Redesigning a minibinder against a DUF3303 domain-containing protein

A phenylalanine near the start of the target's chain lies on a strand where aromatic rings from the binder gather around it. The target is a DUF3303 domain-containing protein from Methanosarcinaceae, and the site spreads from its strands onto neighboring helices. The binder is a 93-residue minibinder.

Target sequence: MLFMDIITWEPKDNDEVTRRYSEWSWPDSVEVISEWTDLSTCRYVAVVDIKDSESYAIAALPWKDICHIETFPVMETPKLMAMMSEYV

Starting design: MSKKKRKKFKKLLREMLLEVFGYLVKYDLPAFAEDDDGSFVYARIERGTDNVEVLIIDPDNRPFILYVDLKDVLKEKSRKKAVEKVVEAVMSS

Every structure and binding change described here is a computational prediction, not a measurement.

In the starting design, Y23 and Y27 on the binder's first helix, and D28, L29 and P30 in the following loop, meet the target's helical stretch from S53 to K64. The binder's strand residues F32, F40 and Y42 surround that phenylalanine, target F3. Binder D60 and N61 reach target Y87 and M83, respectively. Each trial makes one or more replacements in the best design so far, and replacements always refer to the binder.

Trial 1. As long as D28Y+E34S+F40L is included, the binder is predicted to fall far short of the starting design. Binder D28 normally forms a salt bridge with target K64, E34 grazes target M1, and F40 rests against target M1, F3 and P73. The variant cannot be placed reliably, so its contacts are unknown. Losing both a charge pair and an aromatic ring could explain the result, but their shares cannot be separated. The set is dropped.

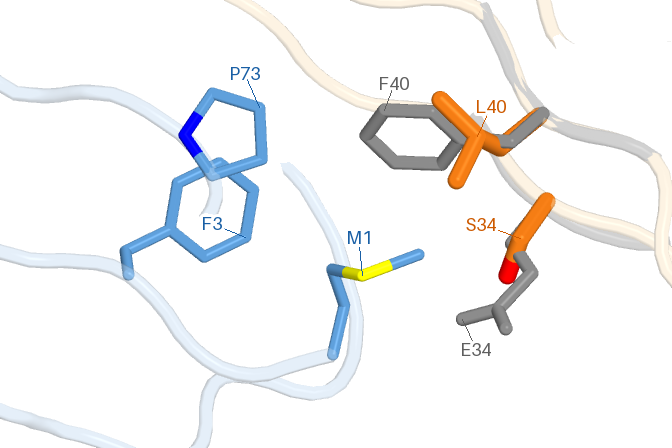
F40L and E34S, overlaid on the earlier pose near target M1, F3 and P73, with old side chains gray, new ones orange and target residues blue. Here and below, any dashes link polar atoms that lie close in one sampled model; some don't hold up in repeat predictions, and the text doesn't count them.

Trial 2. Put simply, R62K is predicted to leave the binder sticking about as tightly as before. Neither arginine nor lysine holds a lasting target contact from this fourth-strand position, although neighboring binder N61 gains contact with target Y87. The replacement preserves the positive charge, which may be why so little changes. It is not kept.

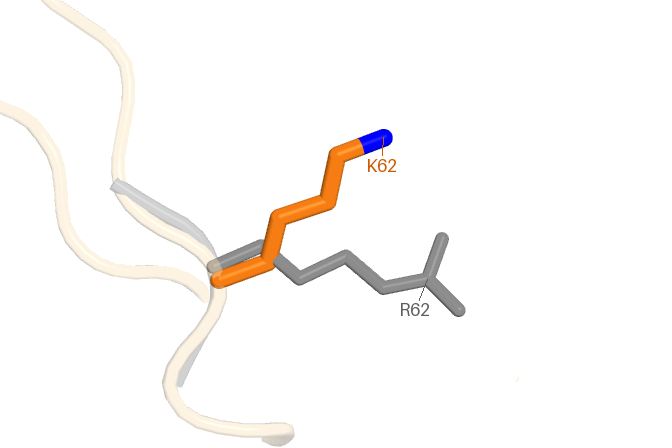
R62K, with no target residue near enough to be drawn.

Trial 3. L29E may render the binder less potent than the starting design, according to the prediction. The loop leucine lies against target Y56, A57, A60, L61 and K64, whereas the glutamate variant has no trustworthy bound structure. Despite the lysine, this patch is mostly nonpolar, and stripping water from a carboxylate to bury it there is probably costly. Leucine stays.

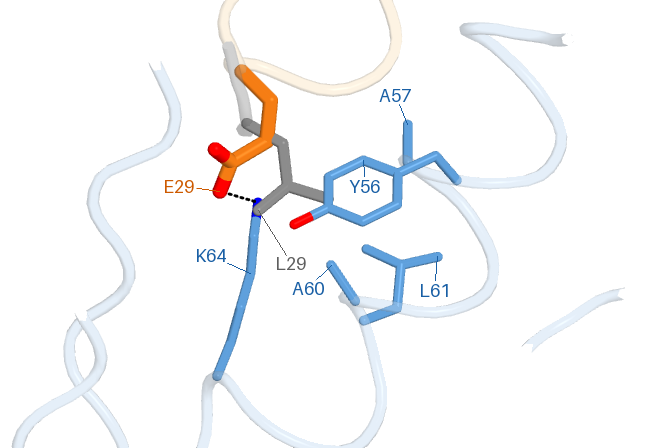
L29E beside target Y56, A57, A60, L61 and K64.

Trial 4. The D60N mutant is expected to bind about as avidly as the starting design. This loop position keeps its backbone hydrogen bond with target Y87, and asparagine adds some packing against the same tyrosine. The aspartate's charge therefore seems dispensable, while the extra contact brings no evident benefit. The replacement is set aside.

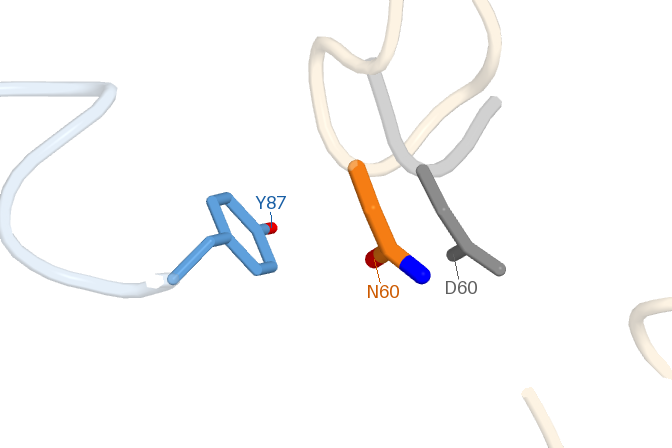
D60N beside target Y87.

Trial 5. For L29Q, predicted affinity stays near that of the starting design. Glutamine gives up leucine's contacts with target Y56, A60 and L61, but still touches A57 and K64 and hydrogen-bonds to the A57 backbone. Elsewhere, binder K26 gains a salt bridge with target E54 and binder Y27 reaches target I58, while binder Y23 and F32 let go of target S53 and K51, respectively. These shifts may cancel out. The comparison with glutamate suggests that this position tolerates polarity better than negative charge. The starting design stands.

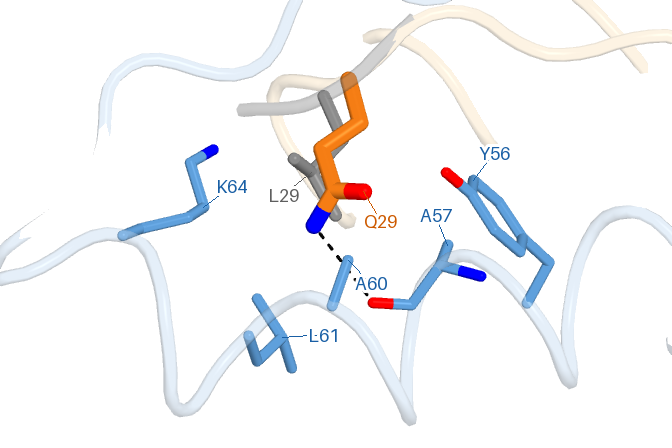
L29Q beside target Y56, A57, A60, L61 and K64.

Trial 6. With E34K+F40E+N61E included, the binder is predicted to underperform the starting design. Beforehand, E34 skims target M1, F40 covers target M1, F3 and P73, and N61 leans on target M83. Afterward, no dependable arrangement emerges. Putting acidic groups against these nonpolar surfaces is a plausible cause, though no replacement is tested separately. None is carried forward.

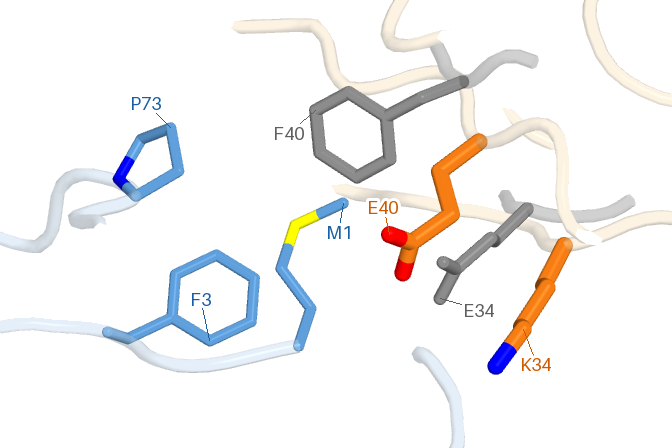
F40E and E34K near target M1, F3 and P73.

Trial 7. In short, P30I+E34K+F40L makes the modelled binder stick far less tightly than the starting design. Binder P30 originally touches target Y56, while E34 lies near target M1 and F40 spans target M1, F3 and P73. The new complex is too uncertain to read. Removing proline may loosen the loop, and leucine may cover less surface than phenylalanine. F40L also appears in trial 1, which makes it a suspect, but both trials change E34 too. The set is discarded.

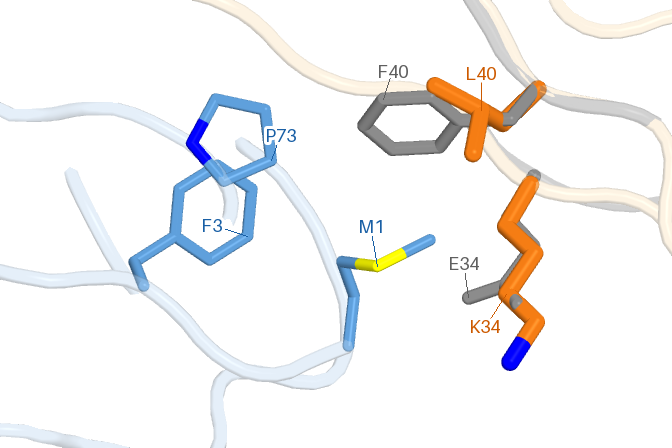
F40L and E34K, overlaid on the earlier pose near target M1, F3 and P73.

Trial 8. D28N+A31S+Y42F may leave the binder less potent than the starting design, by the computed estimate. D28N removes the charge that pairs with target K64, and A31S enlarges a side chain that just brushes target S53. Y42F keeps the ring that lay against target F3, F72 and P73 but lacks the hydroxyl for hydrogen bonding to the target's T71 backbone. Any of these could matter, and there is no reliable structure to distinguish them. All are left behind.

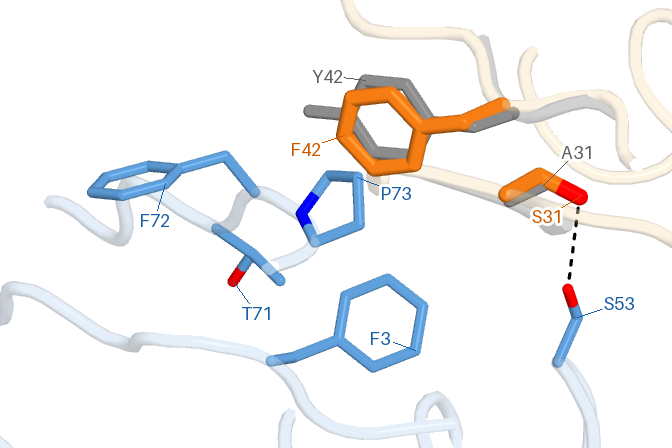
Y42F and A31S near target F3, S53, T71, F72 and P73.

Trial 9. The P63L mutant is expected to bind more avidly than the starting design. Neither residue makes a persistent target contact, so the contacts do not explain the gain. Position 63 lies in the binder's fourth strand, and proline, with its restricted backbone and missing amide hydrogen, often suits strands poorly. Leucine may help the binder hold its shape. This variant becomes the best design so far.

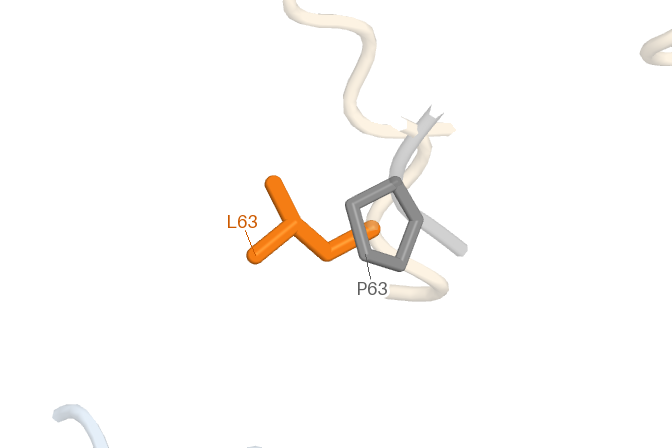
P63L, with no target residue within drawing range.

Trial 10. For Y23L, predicted affinity improves over the best design so far. On the binder's first helix, tyrosine touches target S53, whereas leucine lies against target E54. Binder K26 also gains a salt bridge with E54, while binder L29 loses touch with target Y56. The smaller side chain may let the helix settle in a way that favors the charge pair, although that same bridge brings no net gain in trial 5. Y23L is carried forward with P63L.

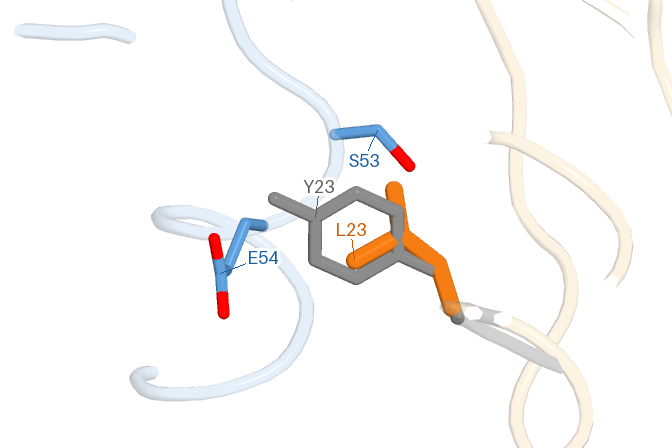
Y23L beside target S53 and E54.

Trial 11. As long as A31R is present, the binder is predicted to do far worse than the best design so far. This first-strand alanine only grazes target S53, yet with arginine the binder finds no convincing placement. Its neighbor F32 makes a backbone hydrogen bond with target S53, so the chains run close here, and a long, charged side chain probably does not fit. A residue with little contact can still have little room. Alanine stays.

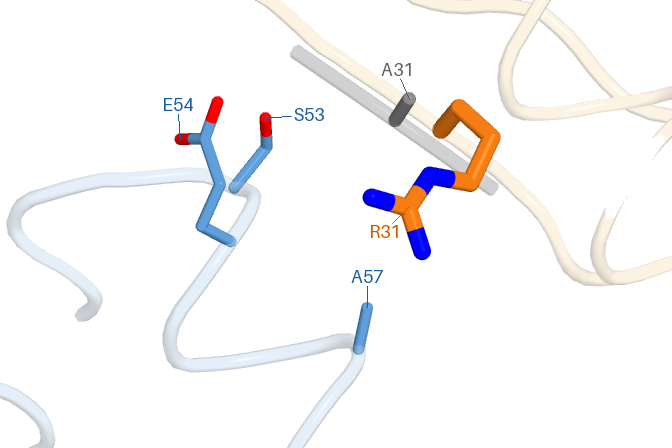
A31R near target S53, E54 and A57.

Trial 12. Put simply, R62L leaves the predicted grip about where it was. In the best design so far, binder R62 now lies against target Y87 and shares a backbone hydrogen bond with it. Leucine keeps the packing but loses the bond, suggesting that neither that bond nor the positive charge is essential. The replacement is not adopted.

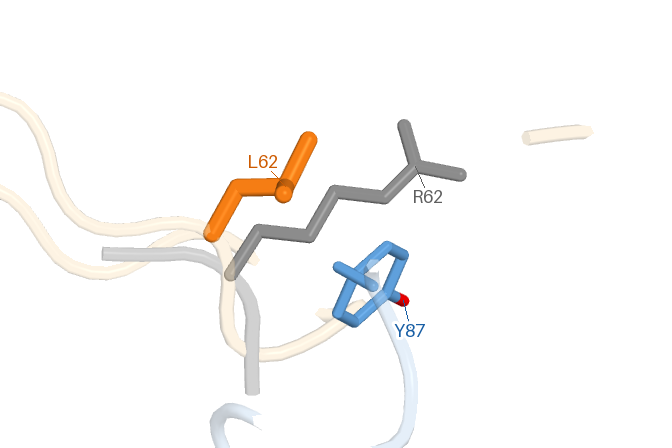
R62L beside target Y87.

Trial 13. R47P is predicted to leave the binder about as potent as the best design so far. This loop arginine, hydrogen-bonded to target H68 in the starting design, only brushes it at this stage, and proline makes no lasting contact. There seems to be little to lose, and loops often accommodate proline more readily than strands do. Arginine remains.

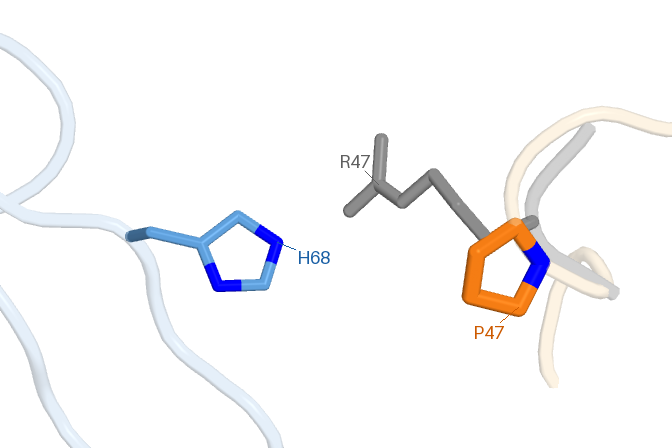
R47P near target H68.

Trial 14. The L29F+D60E+R62K mutant is expected to bind more avidly than the best design so far. Where binder L29 touches target A57, L61 and K64, phenylalanine meets target Y56, A57 and A60 and extends to the target's strand residues I69 and T71. Binder P30 gains contact with T71 as well. Binder E60 and K62 simply preserve their predecessors' contacts with target Y87. A ring that fills the space between helix and strand is thus the likeliest explanation, but L29F is not tested alone. All three replacements are carried forward.

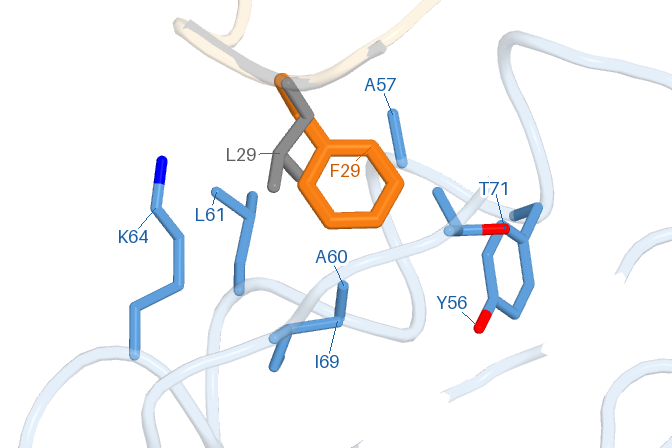
L29F among target Y56, A57, A60, L61, K64, I69 and T71.

Trial 15. For L23F+F40T+N61Y, predicted affinity falls far below that of the best design so far. Position 23 still touches target E54, and Y61 adds target Y87 to the existing contact with M83. Threonine at 40, however, keeps only target M1, losing F3 and P73. Elsewhere, binder F32 gains target M1, while binder Y27 and K62 lose their packing against target L61 and Y87, respectively. A small polar residue may be a poor cover for the target's nonpolar strand surface, though the other replacements could contribute. The set is rejected.

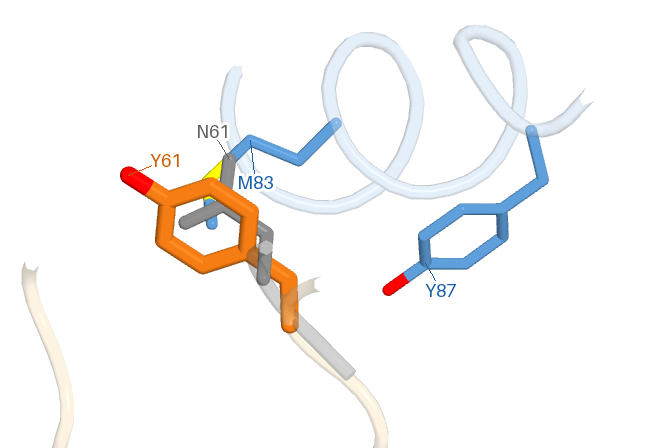
N61Y beside target M83 and Y87.

Trial 16. With L23F+A31G+E60D included, the binder is predicted to trail the best design so far by a wide margin. F23 spreads from target E54 onto S53 and A57, G31 still skims target S53, and D60 loses the backbone hydrogen bond with target Y87. Binder F29 gains target L61, but binder Y27 loses both target A57 and its backbone hydrogen bond with target K64. The bulkier residue may displace the helix, or glycine may destabilize the strand. The trial cannot separate these possibilities, and nothing is kept.

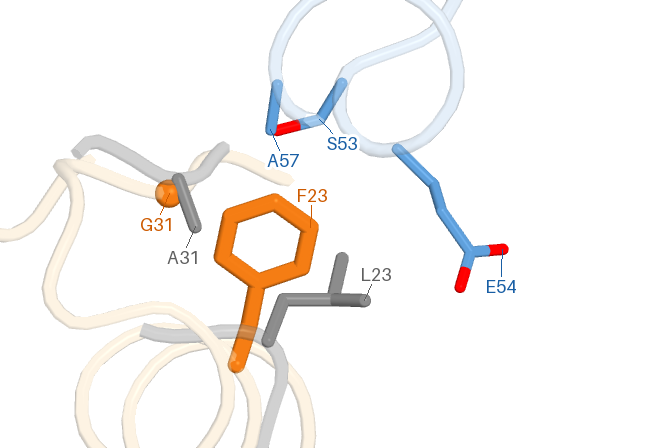
L23F and A31G near target S53, E54 and A57.

Trial 17. In short, I57K leaves the modelled binder sticking about as tightly as the best design so far. Isoleucine on the third strand has no regular target contact, whereas the longer lysine reaches target M83. Binder L63 also meets M83 and binder F32 gains target M1, but binder F40 slips off target F3 and P73. The new packing may offset that loss. Isoleucine is retained.

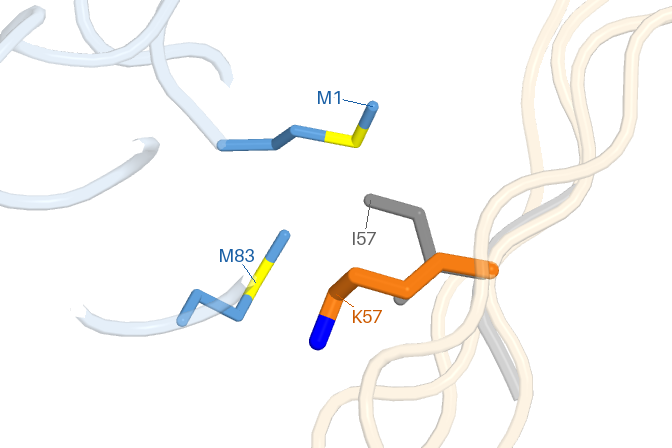
I57K near target M1 and M83.

Trial 18. Y42L may render the binder less potent than the best design so far, according to the prediction. Leucine on the second strand still touches target F3 and P73, but loses target F72 and the hydrogen bond to the target's T71 backbone. Binder F40 also loses target F3, and a new hydrogen bond from binder N61 to target E86 apparently does not compensate. Tyrosine seems suited here because it combines a broad ring with a hydroxyl, a reading consistent with trial 8. Tyrosine stays.

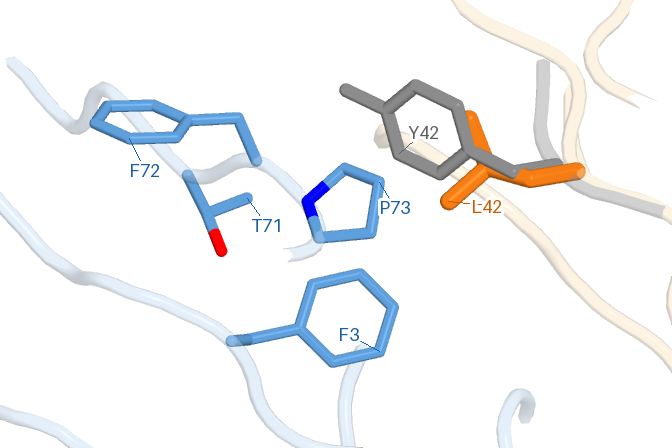
Y42L beside target F3, T71, F72 and P73.

The best design overall comes from trial 14 and carries Y23L+L29F+D60E+R62K+P63L. It is predicted to bind far better than the starting design, and its interface is modelled with confidence.

Final design: MSKKKRKKFKKLLREMLLEVFGLLVKYDFPAFAEDDDGSFVYARIERGTDNVEVLIIDPENKLFILYVDLKDVLKEKSRKKAVEKVVEAVMSS

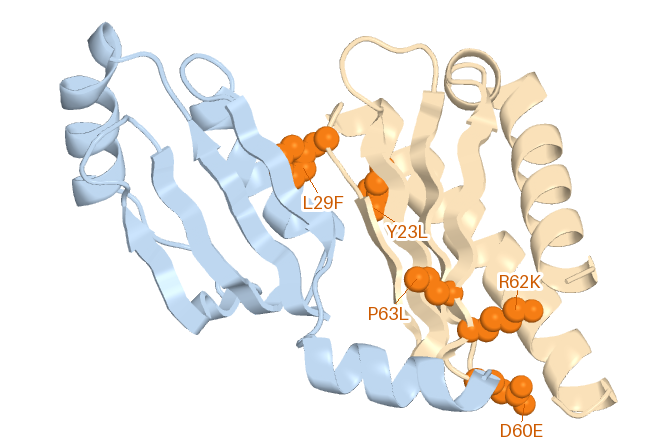
The whole final complex, with the target pale blue, the binder pale orange and side chains that differ from the start as orange spheres.

What this target wants, as far as the predictions show, is aromatic cover over its nonpolar strand surface. The favored design keeps binder F32, F40 and Y42 around target F3, with hydrogen bonds from the F32 backbone to target S53 and from Y42 to the target's T71 backbone. The case for tyrosine at 42 is direct, whereas F40 is replaced only in combinations and F32 is never varied.

Along the target's helical stretch, the predictions favor leucine at binder position 23 and probably phenylalanine at 29. Binder Y27 packs alongside them, flanked by salt bridges from binder K26 to target E54 and from binder D28 to target K64. In the binder's fourth strand, leucine is favored over proline at 63, while positions 47, 57, 60 and 62 tolerate the single replacements tried.

The predictions argue against a negative charge at binder position 29, a bulky residue in place of alanine at 31, and trading the tyrosine at 42 for an aliphatic side chain. Less directly, they also discourage phenylalanine at 23 and smaller or charged residues at 40.